# A nanobody against a Polyangiaceae PDZ domain-containing protein

The target, a PDZ domain-containing protein from Polyangiaceae: MLMAAGCSASVGSIGAVLGRDNESETLYVRDVPKGLAAERAGLIPGDEIVMIDGVYVRDLTSTQVRERLRGAPGSAVELTVVRGRDVRRVRVVRGALKPHEGIKPREEQIVP

The starting nanobody: QVQLVETGGGLVQPGGSLRLSCTASGFTDNRGISHWVRQAPGKGLEWLSGITYSGGGKFYADSVKGRFTISRDNAKNTLYLQMNSLQPDDTAVYFCAKLSVSPGGEVKVYWGQGTQVTVSS

Co-folded model of the target and the binder:
């Protein structure tokens, strides 16, 4: 199969700052910058991400988590998220990174 | 088997304080984020606060930020909620909730029977 000239596609992301708890390896939302995909999807700080596209995050390294959250802008990733007693599937449409006033660096931050 | 037990509720006057406790037992894997939620009479569940297993992440709903403090003691499998400056609209049944992941990867959320907090003059 011959693909058309190489993709110059930018990298899309979910637009959230994530943390990973060093004792439990729990993946959670640390911060949700305004104007990005995570905010539009309704994520808030303290949400626990349990699965990414049906893959349990405890089976993934932090690098593998980043790789699975990134993709073409406009493509979707499906997260299984826990908040209190509520377990839900959240569809996040990836966006290109945008400059944001007073925000943290654009790269996703995973703290093992 | 798996059990969460909330204690520490009661009747308190406006401006008062209470400390809630939640003791967990029977969990095979109890290291997910632990939460406090409440349900006021005739209302839905309101998420209040969450804490990571290490305690490195603590999160609060805007409605309680600055008044409530979440903490935990992992040696005792106990979660705490210190509630200060209580007002009548804090009247509710308070529940702790905890994520458990089964060996097959199934996510289950457990909660206790709750403890009643009543703020009234």
């Amino acid at each position: 199969m011959l693909m058309a000239a190489g993709c110059s596609a930018s990298v899309g992301s979910i637009g959230a700052v994530l943390g990973r708890d060093n004792e439990s390896e729990t993946l959670y939302v640390r911060d949700v910058p305004k104007g990005l995909a995570a905010e539009r999807a309704g994520l808030i700080p303290g949400d626990e991400i349990v699965m990414i596209d049906g893959v349990y995050v405890r089976d993934l390294t932090s690098t593998q988590v980043r790789e699975r959250l990134r993709g073409a802008p406009g493509s979707a990733v499906e997260l299984t998220v826990v908040r209190g007693r509520d377990v839900r599937r959240v569809r996040v449409v990836r966006g290109a990174l945008k400059p944001h006033e007073g925000i943290k660096p654009r790269e996703e931050q995973i703290v093992p | 088997q798996v059990q969460l037990v909330e204690t520490g509720g009661g009747l308190v006057q406006p401006g008062g304080s209470l400390r809630l406790s939640c003791t967990a037992s029977g969990f095979t894997d109890n290291r997910g984020i632990s939460h406090w939620v409440r349900q006021a009479p005739g209302k839905g569940l309101e998420w209040l606060s969450g804490i990571t297993y290490s305690g490195g992440g603590k999160f609060y709903a805007d409605s309680v930020k600055g008044r409530f403090t979440i903490s935990r003691d992992n040696a005792k499998n106990t979660l705490y909620l210190q509630m200060n400056s209580l007002q009548p609209d804090d009247t509710a049944v308070y529940f702790c909730a905890k994520l458990s992941v089964s060996p097959g990867g199934e996510v289950k959320v457990y909660w206790g029977q709750g403890t009643q907090v009543t703020v009234s003059s």

The target site spans several strands and their adjoining loops. It offers acidic groups (Asp21, Glu23, Glu48), basic groups (Arg58, Arg83, Arg85) and aromatic or aliphatic surfaces (Tyr28, Val50, Tyr56, Val82).

All structures and binding effects described here are computed, not measured. Each candidate is compared with the baseline, the best design so far. Numbering runs sequentially along each chain and follows no antibody scheme.

## CDR1 and the Tyr28 surface

Candidate 1 is Asp29→Trp + Ile33→Arg + Phe59→Val. Binder Asp29 forms a salt bridge with target Arg58, Ile33 touches target Thr26, Tyr28 and Glu48, and Phe59 covers target Tyr28, Pro45 and Gly46. The result is a large predicted loss. No reliable binding geometry emerges, possibly because a charge pair and nonpolar packing disappear together.

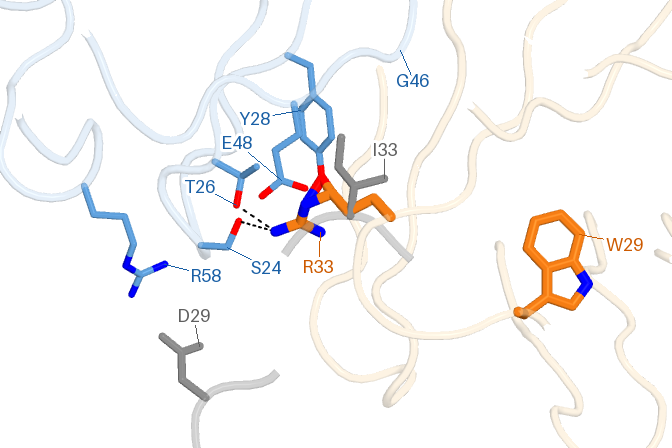
Ile33→Arg and Asp29→Trp near target Tyr28, Glu48 and Arg58, with old side chains gray, new ones orange and target residues blue. Only one of the repeated predictions is pictured each time, with dashes for its possible hydrogen bonds; a bond that most other predictions lack is treated as absent in the text.

## CDR3 and the region around Glu48

In candidate 2, Ser100→Ala + Val107→Leu, the serine has no stable partner and the valine touches target Val50. A large predicted gain makes this the baseline. Leu107 reaches target Tyr56, while binder Leu99 and Val109 pick up target Val50 and Val82, respectively. Better hydrophobic fit is the likely reason, though Ala100, still without a partner, may help indirectly.

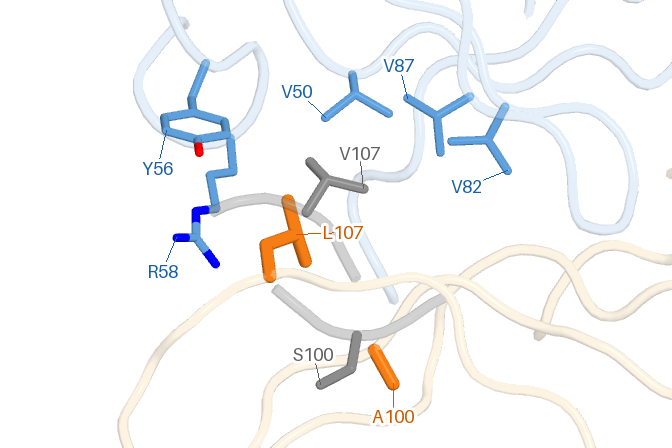
Val107→Leu and Ser100→Ala near target Val50, Tyr56 and Val82.

Candidate 3 combines Ile33→Gln + Leu99→Arg + Val101→Asp. Ile33 lies against target Thr26, Tyr28 and Glu48, Leu99 against target Val50 and Val82, and Val101 grazes target Arg58. The combination brings a predicted gain and becomes the baseline.

Gln33 hydrogen-bonds to the backbone of target Gly46. Arg99 keeps both valine contacts and forms a salt bridge with target Glu48, while Asp101 pairs with target Arg58. Binder Gly105 also gains a backbone hydrogen bond to target Tyr56. Charge complementarity probably helps, with arginine offering both a hydrocarbon stem for the valines and a positive tip for the acid.

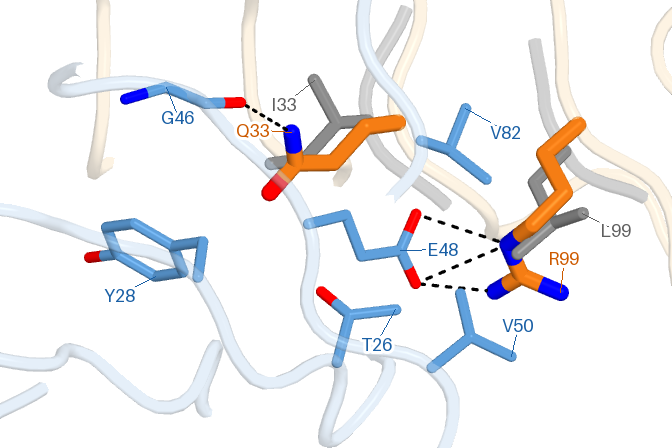
Ile33→Gln and Leu99→Arg near target Gly46, Glu48, Val50 and Val82.

Candidate 4, Gln33→Leu + Arg99→Leu, changes those partners of target Gly46 and Glu48. The predicted loss is large. Both leucines find surfaces to rest on, but the hydrogen bond and salt bridge vanish, as does the bond from binder His35 to target Gly84. Packing seems a poor substitute for polar pairing here.

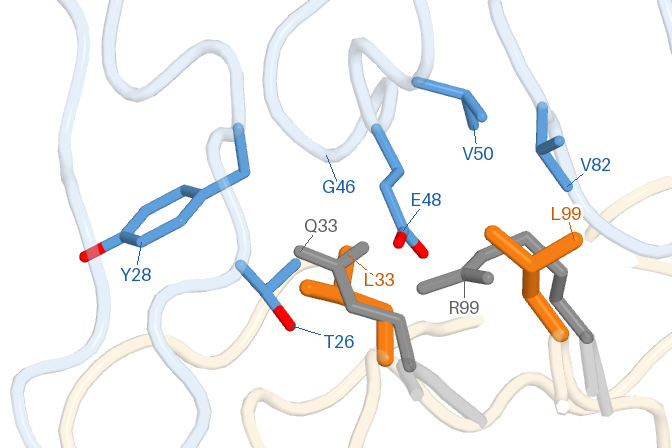
Gln33→Leu and Arg99→Leu near target Tyr28, Gly46 and Glu48.

## CDR2 and the Tyr56 contact

Candidate 5 carries Phe59→Thr + Gly105→Arg, altering the ring over target Tyr28 and the glycine bonded to target Tyr56. A large predicted loss follows. The nanobody cannot be placed with confidence, so lost aromatic contact is only a possible cause.

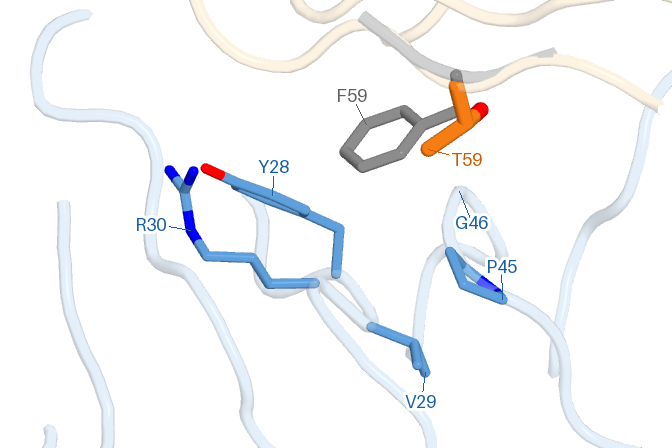
Phe59→Thr, laid onto the baseline pose, near target Tyr28, Pro45 and Gly46.

In candidate 6, Tyr53→Lys + Gly57→Ile, the tyrosine rests on target Glu23 and Ser24, and the glycine skims target Tyr28. This gives a large predicted loss. Lys53 retains only Ser24, and Ile57 meets target Tyr28 and Glu107. Binder His35 and Thr52 lose their hydrogen bonds to the target, suggesting a shift across the interface.

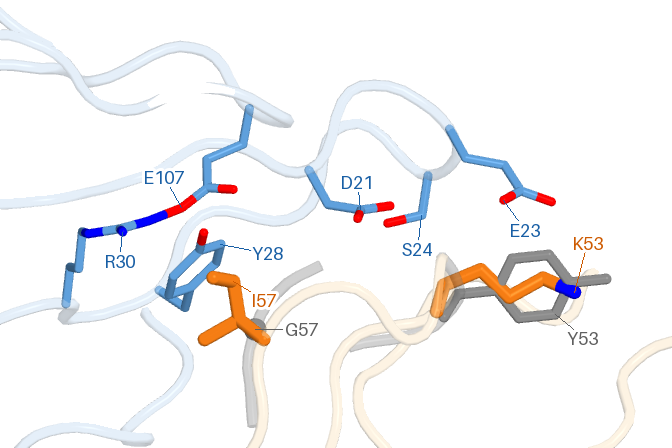
Tyr53→Lys and Gly57→Ile near target Glu23, Ser24, Tyr28 and Glu107.

Tyr53→Ser + Gly105→Thr, candidate 7, revisits the contacts with target Glu23, Ser24 and Tyr56. The predicted loss is again large. Ser53 hydrogen-bonds to Ser24 and Thr105 preserves the Tyr56 bond, but these may not repay the missing ring or binder Arg31's lost backbone bond to Ser24.

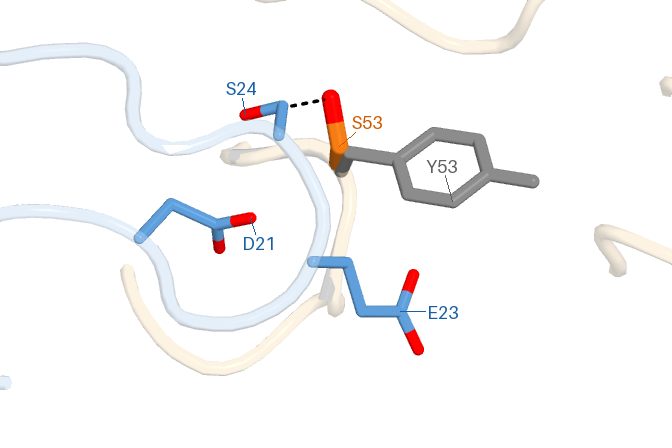
Tyr53→Ser near target Asp21, Glu23 and Ser24.

Candidate 8 is Thr52→Tyr + Tyr53→Lys + Phe59→Asp. Thr52 hydrogen-bonds to target Asp21, and the two rings cover the patches around target Glu23 and Tyr28. It suffers a large predicted loss and has no dependable pose. Crowding at position 52 and removal of the original rings are plausible causes.

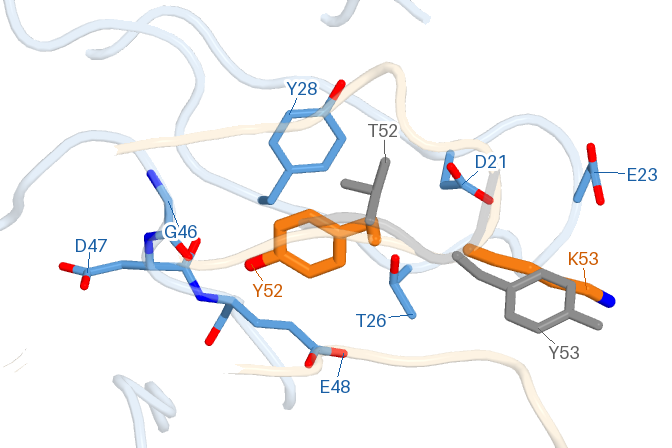
Thr52→Tyr and Tyr53→Lys, laid onto the baseline pose, near target Asp21, Glu23 and Tyr28.

## The Ser24 loop and the Glu48 strand

Candidate 9 introduces Arg31→Lys + Arg99→Leu + Ser102→Asp. Arg31 bonds to target Glu23 and Ser24, Arg99 pairs with target Glu48, and Ser102 has no lasting contact. The outcome is a large predicted loss. Lys31 holds only Ser24, Leu99 only target Val50 and Val82, and Asp102 finds no partner. The missing polar links probably matter.

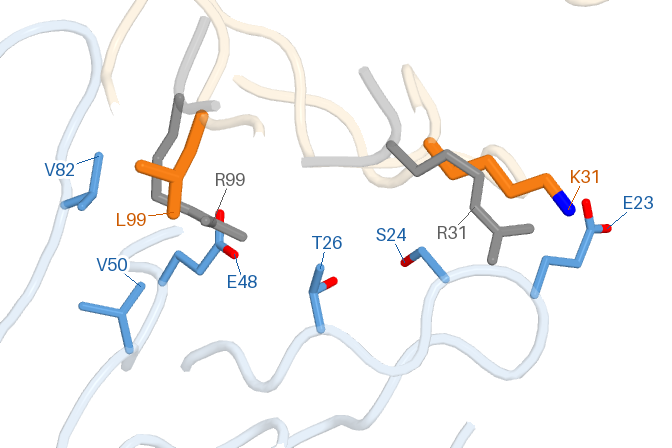
Arg99→Leu and Arg31→Lys near target Glu23, Ser24 and Glu48.

Candidate 10, Gln33→Ile + Arg99→Leu, returns the partners of target Gly46 and Glu48 to their starting identities. A large predicted loss results. Ile33 makes a backbone bond to Glu48, but that acid's salt bridge is gone, along with binder Gly105's bond to target Tyr56. Retaining binder Asp101 apparently cannot compensate.

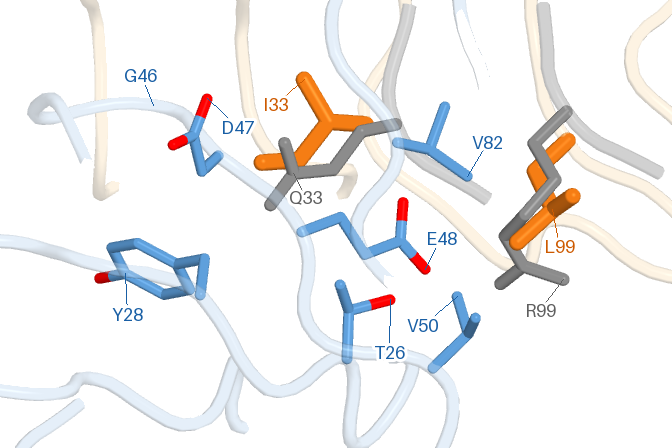
Gln33→Ile and Arg99→Leu near target Tyr28, Gly46 and Glu48.

## The turn from Val82 to Arg85

In candidate 11, Phe59→Ile + Gly105→Lys + Val109→Met, the old residues touch the target's Tyr28 patch, Tyr56, and Val82 with Arg85, respectively. The predicted loss is large, and the modelled arrangement is too uncertain to explain it.

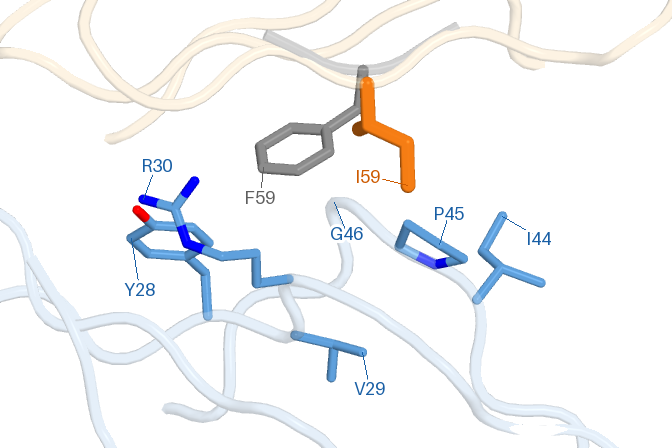
Phe59→Ile, laid onto the baseline pose, near target Tyr28, Pro45 and Gly46.

Candidate 12 is His35→Thr + Gly55→Arg. His35 lies against target Arg83 and bonds to the backbone of Gly84, while Gly55 brushes target Asp21. This pair produces a large predicted loss, with no trustworthy placement. Threonine may be too short to reach the turn, or CDR2 may need glycine's flexibility.

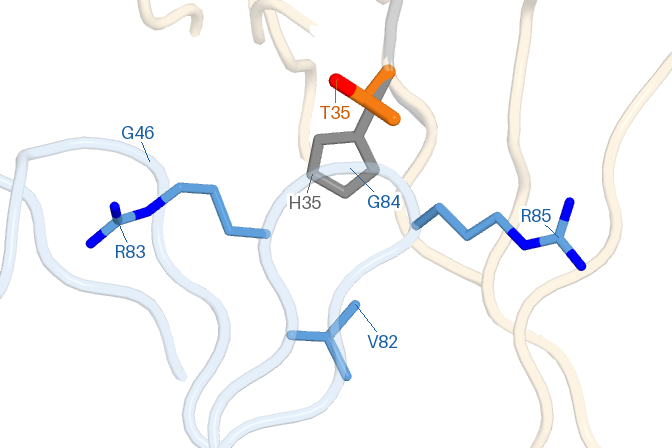
His35→Thr, laid onto the baseline pose, near target Arg83, Gly84 and Arg85.

## The Arg58 and Asp21 flanks

Candidate 13 combines Gly56→Ser + Asp101→Phe + Leu107→Val. Binder Gly56 grazes target Arg30, Asp101 pairs with target Arg58, and Leu107 spans target Val50, Tyr56 and Val87. It shows a large predicted loss. Ser56 bonds to target Asp21, Phe101 leans on Tyr56 and Arg58, and Val107 touches Val50 and makes a backbone bond to Tyr56. The salt bridge and leucine's reach together seem worth more.

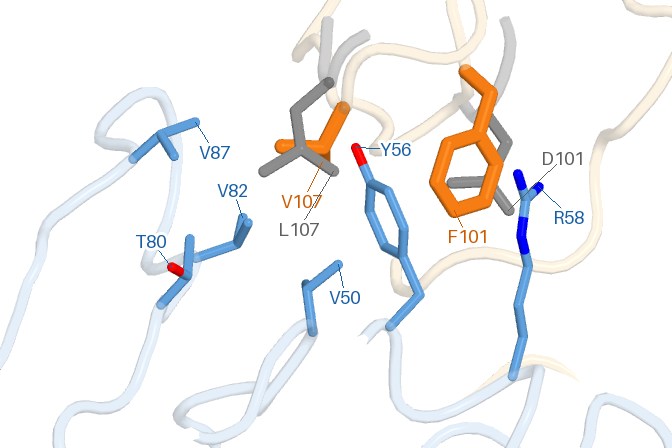
Leu107→Val and Asp101→Phe near target Val50, Tyr56, Arg58 and Val87.

In candidate 14, Gly32→Thr + Thr52→Ser + Gly57→Leu, the glycines lightly touch target Thr26 and Tyr28, and Thr52 contacts target Asp21 and Tyr28. Another large predicted loss follows. Ser52 keeps the Asp21 bond but cedes Tyr28 to Leu57, and Thr32 has no stable contact. These modest changes do not explain the size of the loss.

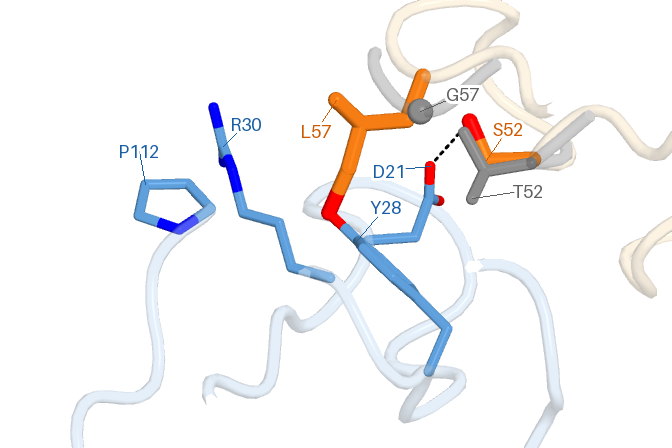
Thr52→Ser and Gly57→Leu near target Asp21 and Tyr28.

Candidate 15, Thr52→Asp + Leu107→Phe + Val109→Pro, alters partners of target Asp21, Val50 and Val82, respectively. The predicted loss is large, and the pose is unresolved. Asp52 may repel Asp21, while proline could distort CDR3.

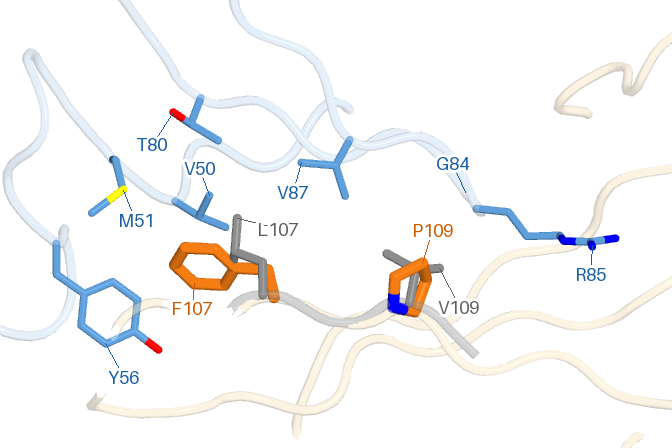
Leu107→Phe and Val109→Pro near target Val50, Tyr56 and Arg85.

Candidate 16 carries Ser54→Tyr + Phe59→Val + Gly105→Phe. Ser54 hydrogen-bonds to target Asp21, Phe59 covers target Tyr28, and Gly105 bonds to target Tyr56. It incurs a large predicted loss and lacks a credible pose. The new rings may crowd sites suited to small residues, while valine offers less surface than phenylalanine.

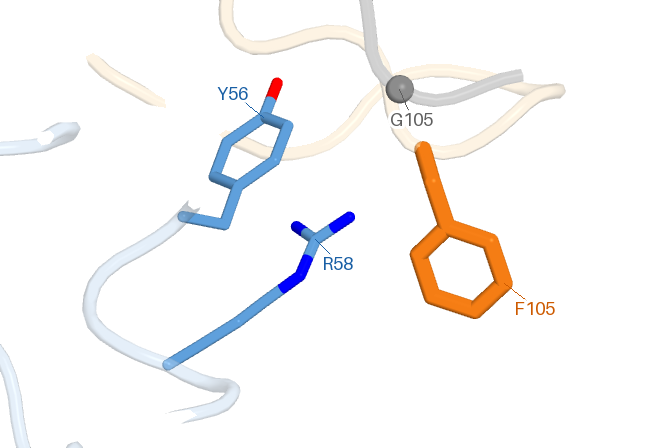
Gly105→Phe, laid onto the baseline pose, near target Tyr56 and Arg58.

## The strand bearing Glu48 and Val50

In candidate 17, Ser34→Thr + Arg99→Leu, the serine has no persistent contact and the arginine engages target Glu48, Val50 and Val82. The result is a large predicted loss. The new contacts are uncertain, but removal of the salt bridge would fit the other candidates that restore Leu99.

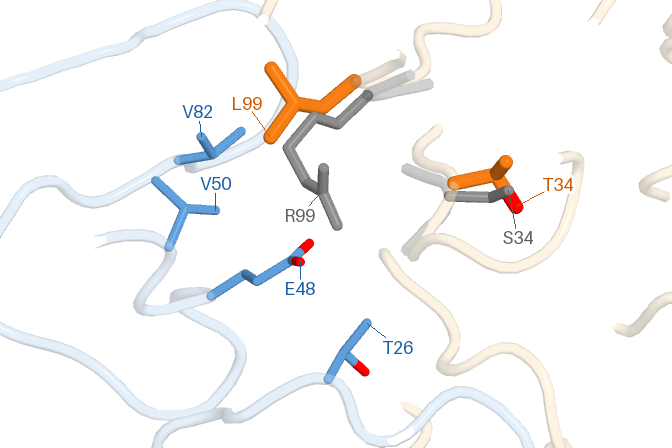
Arg99→Leu and Ser34→Thr near target Glu48, Val50 and Val82.

## The whole interface

Candidate 3 is the best overall, with a confidently modelled interface and a large predicted gain over the start. It carries Ile33→Gln + Leu99→Arg + Ser100→Ala + Val101→Asp + Val107→Leu.

Its sequence: QVQLVETGGGLVQPGGSLRLSCTASGFTDNRGQSHWVRQAPGKGLEWLSGITYSGGGKFYADSVKGRFTISRDNAKNTLYLQMNSLQPDDTAVYFCAKRADSPGGELKVYWGQGTQVTVSS

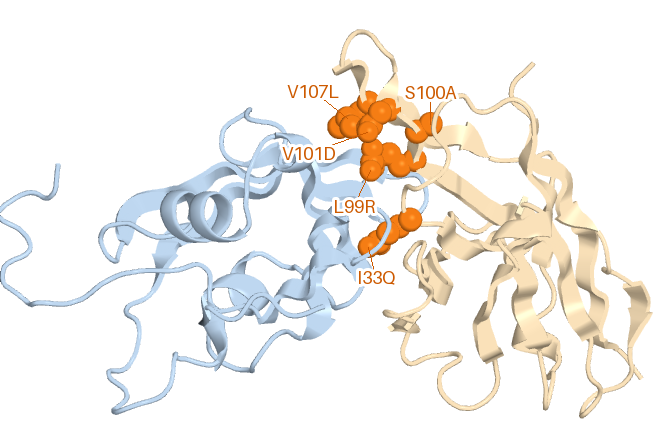
The final complex, with the target pale blue, the binder pale orange and side chains that differ from the start as orange spheres.

The predictions favor a CDR3 that combines complementary charge with hydrophobic reach: Arg99 for target Glu48 and the nearby valines, Asp101 for target Arg58, and Leu107 across target Val50, Tyr56 and Val87. In CDR1, they favor the hydrogen-bonding side chains of Arg31, Gln33 and His35 against the target backbone. In CDR2, the small hydroxyl residues Thr52 and Ser54 suit target Asp21, while aromatic Tyr53 and Phe59 cover the neighboring surfaces. Binder Trp47, Val109 and Trp111 supply packing around target Arg83 and Arg85.

Because replacements come in groups, each single-position preference remains an inference. On that basis, the predictions argue against trading the salt bridges for nonpolar contact, removing the rings at binder positions 53 and 59, or adding side chains to Gly105 and the CDR2 glycines at positions 55 to 57.